Mutating a minibinder against the hemin transport protein HemS

The target is the bacterial hemin transport protein HemS.

Target sequence: MLKVVNVLEDASEKNIPIMVFVGNRGIIQIHTGNVKKTLWHQQWFNVMDPDFNLHLDVTKIAEAWIVKKPTEDGEVTAIEVFNKEGDFIVQFFGKRKPGIPELQEWKDLVAELEK

Starting binder sequence: QKSITVKELIKELEPYADIPEARKVIKALKKVDPKSKVSDSAVTYIIVNIFAYYEKGVPVDLESIEVIDPNGNIIKLPKTGVKRVKKI

Predicted complex (target, then binder):
């Protein structure tokens, strides 16, 4: 949970654009871009950008995984976050499109957590 | 802990069958006894990753989904090359 937030804060500070996937049985929302404004309010980690609001209750995080996924454009790295019931909370990637390899800056940032 | 059958999961995924990765997931599930059970929580994870495939070309991690057949045996779905490398 703390390491998940650290990745987001570091990506924001280093201007590494990311993709954020959230959803449930009825909707999937995908955001792509840089994260500019972050702040804590109690257990909530918040992104408060003009065009992107994300509010993550860190007390609901039970597991977070670094996951490596093969693609035709090389391996990509995700962070997958789940609650104690195993329900999906959120997934992060570095910004990319099919046909383009993963941003090296994102790969390097996540590699620091692998150590 | 809620579960759904493989038959019900296939039905939930059929609307996504225009997406190649969804077809791959459905094909793998059709080889399993339709009365087998999966966690209800797996549905959102599968759908999110079908959309991640659609948008970014990443495969769905089938191997992480626990399937339990009617006799209580754990059935492994095919490997997709997705690797959980570290819990953080």
């Amino acid at each position: 949970m703390l390491k998940v937030v650290n990745v987001l804060e570091d990506a924001s500070e280093k201007n590494i654009p990311i993709m954020v996937f959230v959803g449930n049985r009825g909707i999937i929302q995908i955001h792509t871009g840089n994260v500019k404004k972050t702040l804590w309010h109690q257990q909530w980690f918040n992104v408060m950008d003009p065009d992107f609001n994300l509010h993550l209750d860190v007390t609901k995080i039970a597991e977070a995984w670094i996951v490596k996924k093969p693609t035709e454009d090389g391996e990509v790295t995700a962070i997958e976050v789940f609650n104690k019931e195993g329900d999906f909370i959120v997934q992060f990637f570095g910004k990319r499109k099919p046909g383009i390899p993963e941003l090296q800056e994102w790969k390097d940032l996540v590699a620091e957590l692998e150590k | 802990q809620k579960s759904i059958t493989v038959k019900e999961l296939i039905k939930e995924l059929e609307p996504y069958a225009d997406i190649p990765e969804a077809r791959k997931v459905i094909k793998a599930l059709k080889k399993v006894d339709p009365k087998s059970k999966v966690s209800d929580s797996a549905v959102t994870y599968i759908i999110v990753n079908i959309f991640a495939y659609y948008e970014k070309g990443v495969p769905v991690d089938l191997e992480s989904i626990e399937v339990i057949d009617p006799n209580g045996n754990i059935i492994k779905l095919p490997k997709t090359g997705v690797k959980r490398v570290k819990k953080i």

All structures here are computed, so every effect on binding is a prediction rather than a measurement.

What does I47K do to the binder, whose Ile47 in helix 3 rests against target Ile28?

Prediction: The mutation is predicted to be neutral, and the starting design remains the parent. Lys47 gives up the Ile28 contact and sits near the like charge of target Arg25. New contacts elsewhere, including a hydrogen bond from binder Ser41 to target Asp87, may compensate.

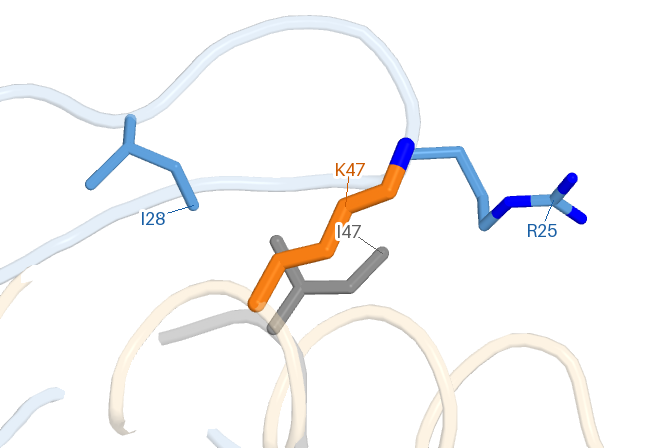
I47K beside target Arg25 and Ile28, with the old side chain gray, the new one orange and target residues blue. These views use one predicted model apiece and draw its polar contacts as dashes; the discussion ignores those that don't recur across predictions.

One helical turn away, binder Val43 leans on target Arg25. How does V43Q fare?

Prediction: Computed binding is about the same, so the parent stays. Gln43 only grazes Arg25, and binder Glu12 loses its salt bridge to that arginine. Binder Arg84 gains one with target Glu80, perhaps evening things out.

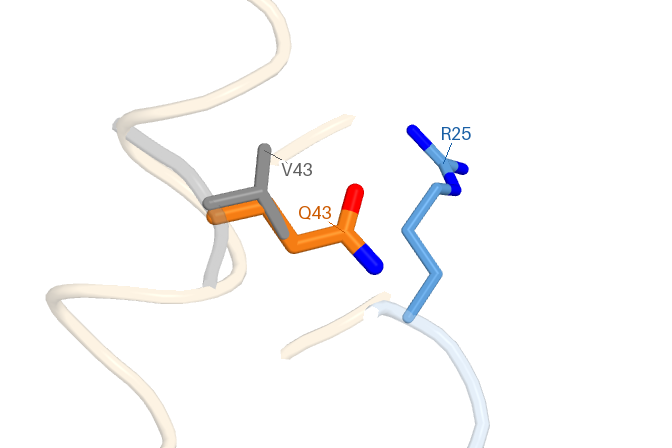
V43Q with target Arg25.

Binder Glu12 in helix 1 pairs with target Arg25, while binder Val58, in a loop, touches target Lys69, Thr71 and Phe93. What happens with E12W and V58T together?

Prediction: The predicted effect is neutral, and neither is kept. Trp12 finds no lasting partner, and Thr58 retains only Phe93. Binder Tyr53 and Tyr54 now reach target Arg96 and Pro98 respectively, which may offset the losses.

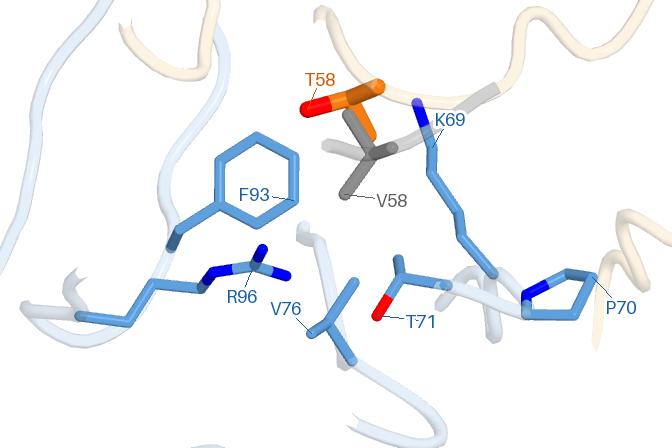
V58T among target Lys69, Thr71 and Phe93.

What about Y45D with R84F? Binder Tyr45 in helix 3 hydrogen-bonds to target Glu80 and lies against Phe82, while binder Arg84 in strand 5 contacts target Trp65.

Prediction: This variant is a poorer predicted binder and is dropped. It cannot be placed reliably on the target, so its contacts are unknown. An aspartate near Glu80 could be repelled, but either mutation may be responsible.

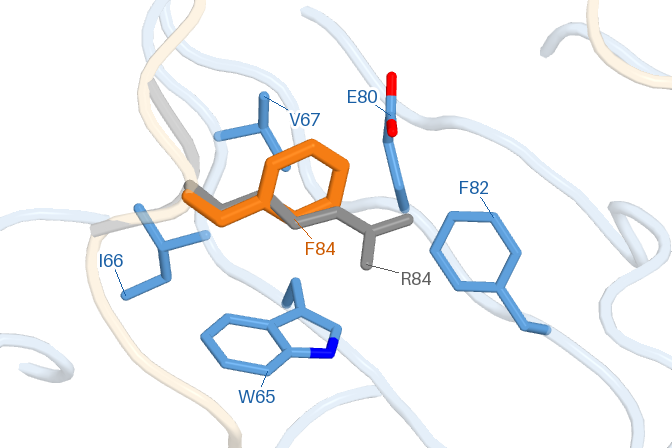
R84F near target Trp65, Glu80 and Phe82.

What does R84N do alone, changing the binder arginine that lies on target Trp65?

Prediction: The variant is predicted to bind more weakly, and Arg84 stays. Asn84 still touches Trp65, though binder Val48 loses target Phe21. The contacts offer no clear explanation; possibly a long, positive side chain better suits the aromatic ring and nearby target Glu80.

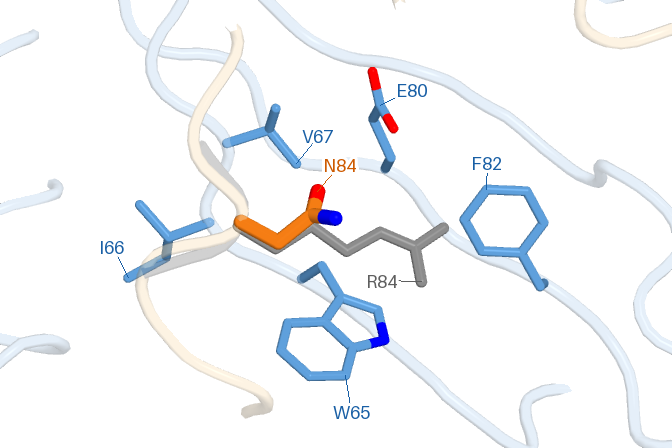
R84N with target Trp65, Val67 and Glu80.

The binder's terminal Ile88 nestles among target Lys3, Ala64, Ile66, Ile79 and Leu113, with a backbone hydrogen bond to Ala64. What if I88M is combined with R84Q, at the position touching target Trp65?

Prediction: The pair is computed to be unfavorable and is discarded. No dependable binding arrangement emerges. Losing Arg84 may hurt again, or flexible methionine may fit the hydrophobic pocket less well than branched isoleucine.

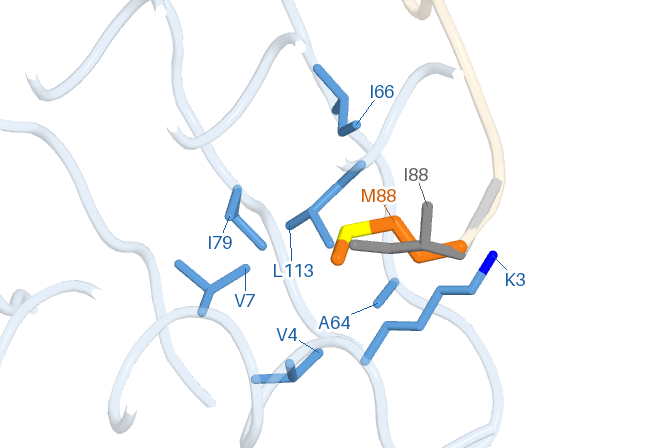
I88M among target Ala64, Ile66, Ile79 and Leu113.

Binder Lys56 in helix 3 touches target Met19 and forms hydrogen bonds with target Arg96 that involve each residue's backbone. What is the effect of K56N?

Prediction: This is a far better predicted binder, and it becomes the parent. Asn56 leaves Met19, keeps its backbone hydrogen bond to Arg96, and now both rests against that arginine and hydrogen-bonds to its side chain. Binder Tyr45 also gains target Phe88. A short, neutral amide probably suits the site because it can accept a hydrogen bond from arginine without bringing another positive charge close.

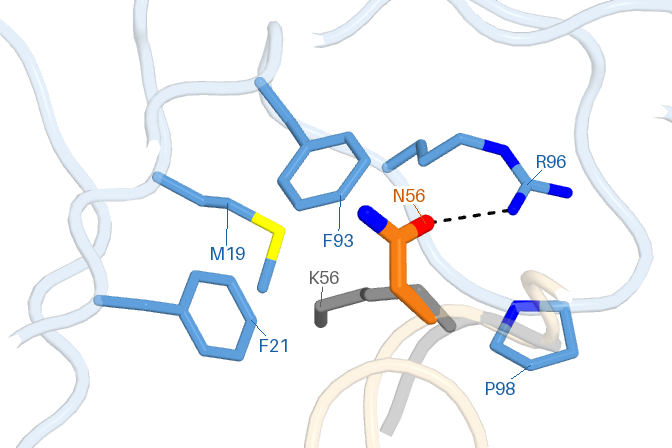
K56N beside target Met19, Phe93 and Arg96.

On this parent, binder Thr44 contacts target Asn24 and Phe88, and binder Ile47 contacts target Ile28. How do T44I and I47K perform together?

Prediction: Their predicted effect is negative, so both are set aside. Ile44 keeps the threonine's partners and adds target Arg25, while Lys47 again trades Ile28 for a place near that positive charge. Repulsion could contribute, although I47K alone was neutral in the starting design.

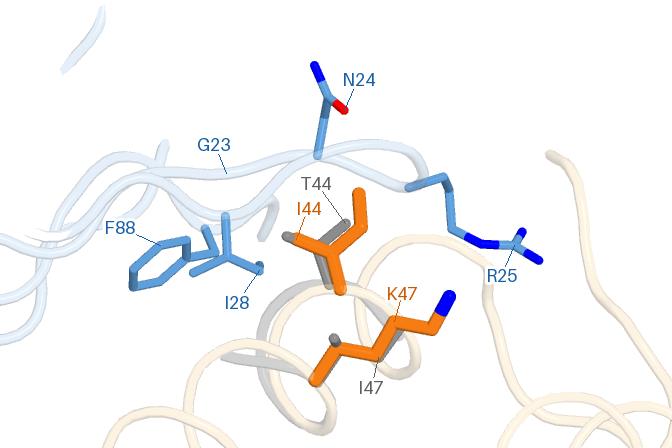
T44I and I47K with target Asn24, Arg25, Ile28 and Phe88.

What if I47K, at the Ile28 contact, is paired instead with E55V, where binder Glu55 in helix 3 meets target Ile30?

Prediction: The combination is predicted to be deleterious, leaving the parent unchanged. Val55 holds on to Ile30. Lys47 hydrogen-bonds to the backbone of target Arg25 but remains near its charge, and binder Tyr45 loses target Phe88. The new bond may not repay those costs.

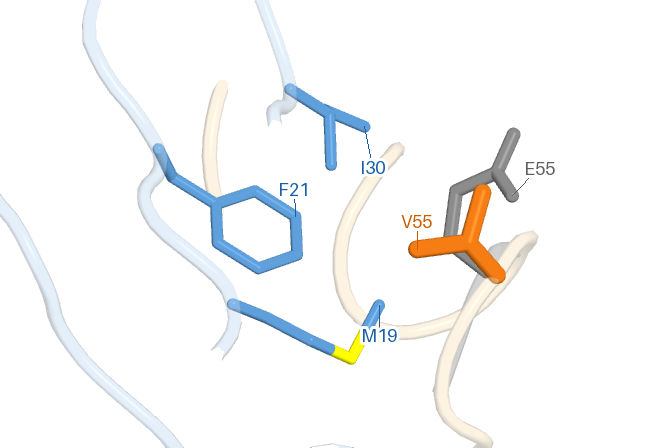
E55V near target Met19, Phe21 and Ile30.

Binder Val43 sits against target Arg25. What does V43E bring?

Prediction: The variant is predicted to bind far more weakly and is rejected. Glutamate might seem a natural partner for arginine, but the modeled complex is too uncertain to read contacts from. Since uncharged glutamine was tolerated earlier, one possibility is that another acid crowds binder Glu12 and Asp40, which already pair with Arg25.

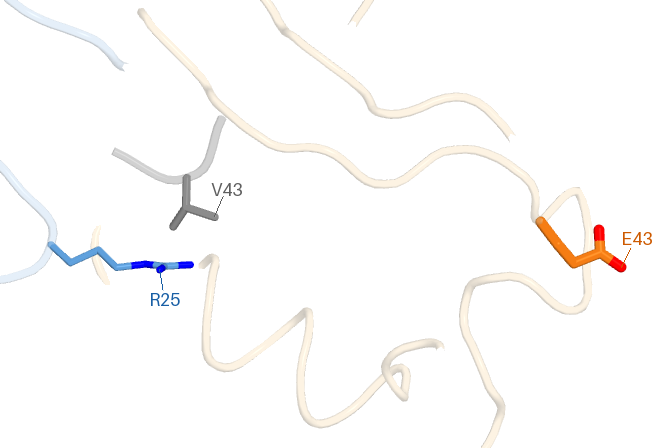
V43E laid onto the parent's pose, with target Arg25.

How does E55V behave by itself, at the binder position touching target Ile30?

Prediction: It is computed to be neutral and is not adopted. Val55 preserves the contact, suggesting that it needs no charge. This points to I47K, alone or in concert with Val55, as the liability when the two were combined.

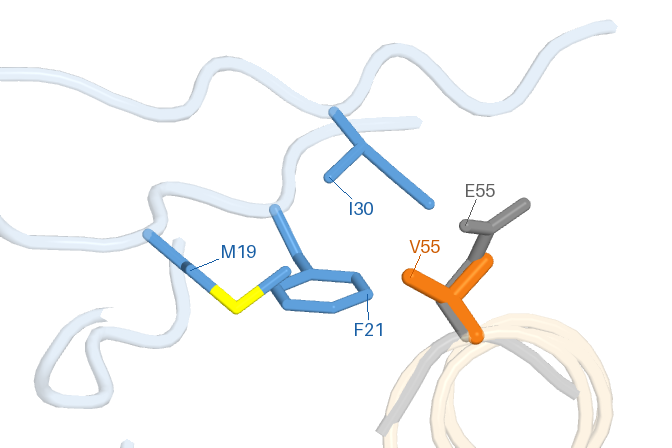
E55V with target Ile30, Met19 and Phe21.

Binder Asn56 lies against target Arg96 and hydrogen-bonds to it. What follows from N56D?

Prediction: The mutation is computed to be unfavorable, so Asn56 stays. Asp56 keeps only its backbone hydrogen bond to Arg96 and settles against target Met19 and Phe93, while binder Ala52 loses Phe93. No salt bridge forms, and holding a charge beside nonpolar groups is probably costly.

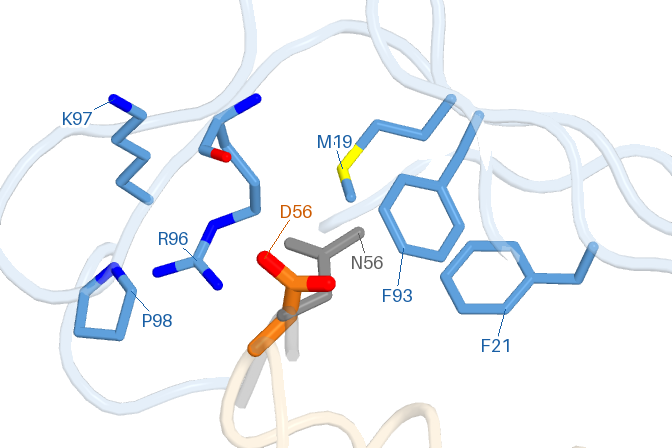
N56D among target Met19, Phe93 and Arg96.

Binder Asp40 in helix 3 forms a salt bridge with target Arg25. What does lengthening it through D40E do?

Prediction: Predicted binding hardly moves, and the parent is retained. Glu40 keeps the salt bridge and adds some packing against Arg25, so either acid seems able to reach this flexible partner.

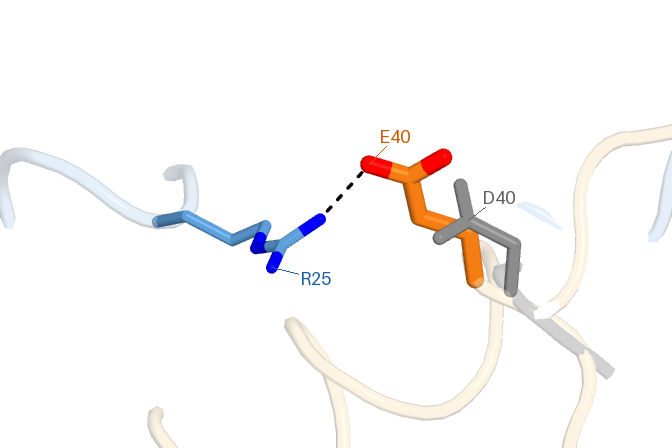
D40E beside target Arg25.

What comes of Y45V with F51Y? Binder Tyr45 hydrogen-bonds to target Glu80 and touches Phe82 and Phe88, while binder Phe51, further along helix 3, meets target Ile28.

Prediction: The result is a poorer predicted binder, which is not pursued. Val45 keeps both phenylalanines but loses Glu80, and Tyr51 still meets Ile28. Binder Asn49 also loses its hydrogen bond to target Lys69. Removing Tyr45's ring and hydroxyl is a plausible cause, though F51Y cannot be excluded.

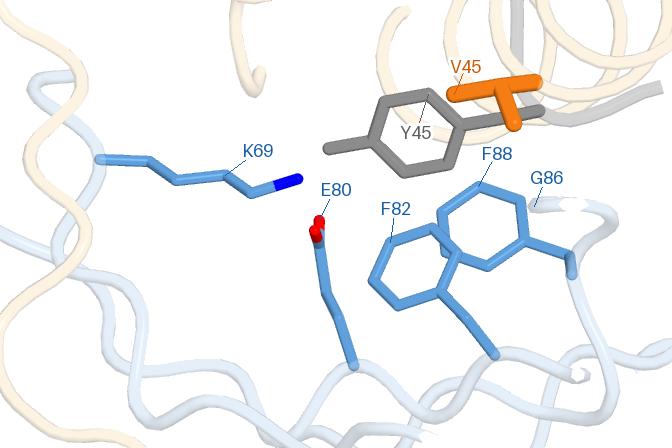
Y45V with target Glu80, Phe82 and Phe88.

Binder Ala17 in helix 1 has no stable target contact, whereas binder Asn49 in helix 3 hydrogen-bonds to target Lys69 and Gln91. How do A17S and N49Q fare?

Prediction: The variant is predicted to bind more tightly, and both mutations join K56N in the new parent. Ser17 likewise has no regular partner, and Gln49 loses both hydrogen bonds, merely brushing Lys69. Binder Lys86 gains contact with target Ile66, but binder Val48 loses target Ile28. These changes do not explain the gain, and neither mutation can be credited alone.

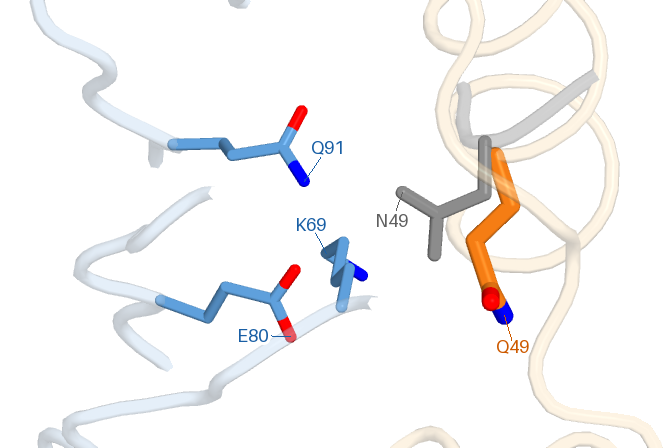
N49Q near target Lys69, Glu80 and Gln91.

Binder Ser41 in helix 3 hydrogen-bonds to the backbone of target Glu85 and touches Asp87. What does S41L change?

Prediction: The predicted effect is neutral, and Ser41 remains. Leu41 lies against both loop residues without the hydrogen bond, so added packing may roughly replace the polar contact.

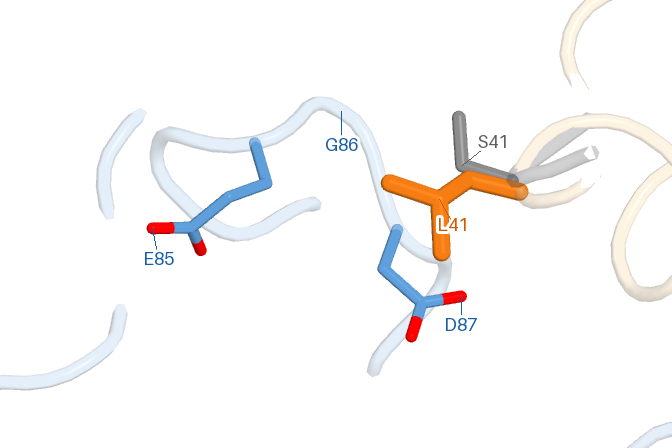
S41L beside target Glu85, Gly86 and Asp87.

Binder Ala52 in helix 3 touches target Phe21 and Phe93, and binder Ile88 occupies the pocket around target Ile66 and Ile79. What happens with A52L and I88V?

Prediction: The pair is predicted to be strongly deleterious, and the parent stands. Leu52 keeps both phenylalanines, while Val88 no longer reaches target Lys3 or Ile79. Binder Thr44 and Ile47 lose target Phe88 and Ile28 respectively. The larger leucine may displace the helix, the smaller valine may underfill the pocket, or both.

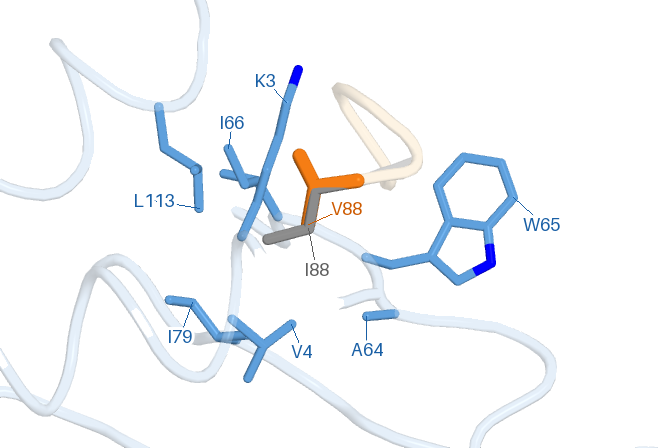
I88V among target Lys3, Ile66, Ile79 and Leu113.

The best design overall carries A17S, N49Q and K56N, and is a far better predicted binder than the starting design.

Final binder sequence: QKSITVKELIKELEPYSDIPEARKVIKALKKVDPKSKVSDSAVTYIIVQIFAYYENGVPVDLESIEVIDPNGNIIKLPKTGVKRVKKI

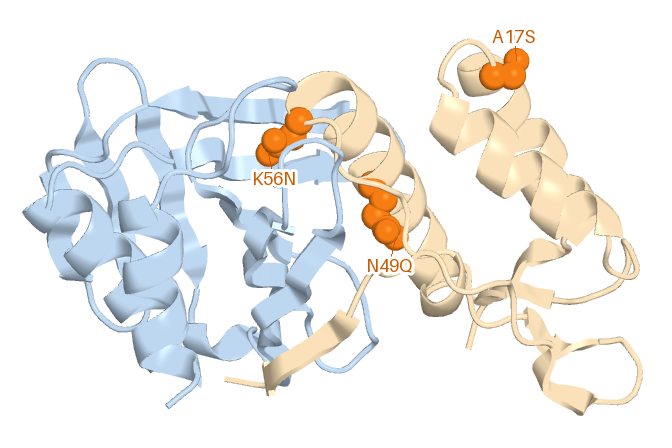
The final complex, with the target pale blue, the binder pale orange and the side chains changed by A17S, N49Q and K56N as orange spheres.

Against HemS, the predictions favor a binder that grips with both helix 3 and strand 5. The clearest preference is at binder position 56, where neutral asparagine engages target Arg96 and outperforms both lysine and aspartate. Along the helix, binder Ile47, Val48, Phe51 and Ala52 supply nonpolar surface for target Ile28, Phe88, Phe21 and Phe93, while binder Tyr45 offers a ring for packing and a hydrogen bond to target Glu80. Binder Ser17 and Gln49 are favored as a pair, for unclear reasons.

The strand pairs its backbone with target Ile66 and Lys68, places Arg84 on target Trp65 and leads Ile88 into a hydrophobic pocket. The predictions support keeping that long, positive arginine and, more tentatively, aromatic Tyr45, small Ala52 and branched Ile88, which were changed only alongside other residues. Binder positions 12, 41, 55 and 58 tolerate the replacements tried, and position 40 accepts either acid. Extra charge near target Arg25 is best avoided: glutamate at binder position 43 is strongly disfavored, and lysine at 47 is neutral at best.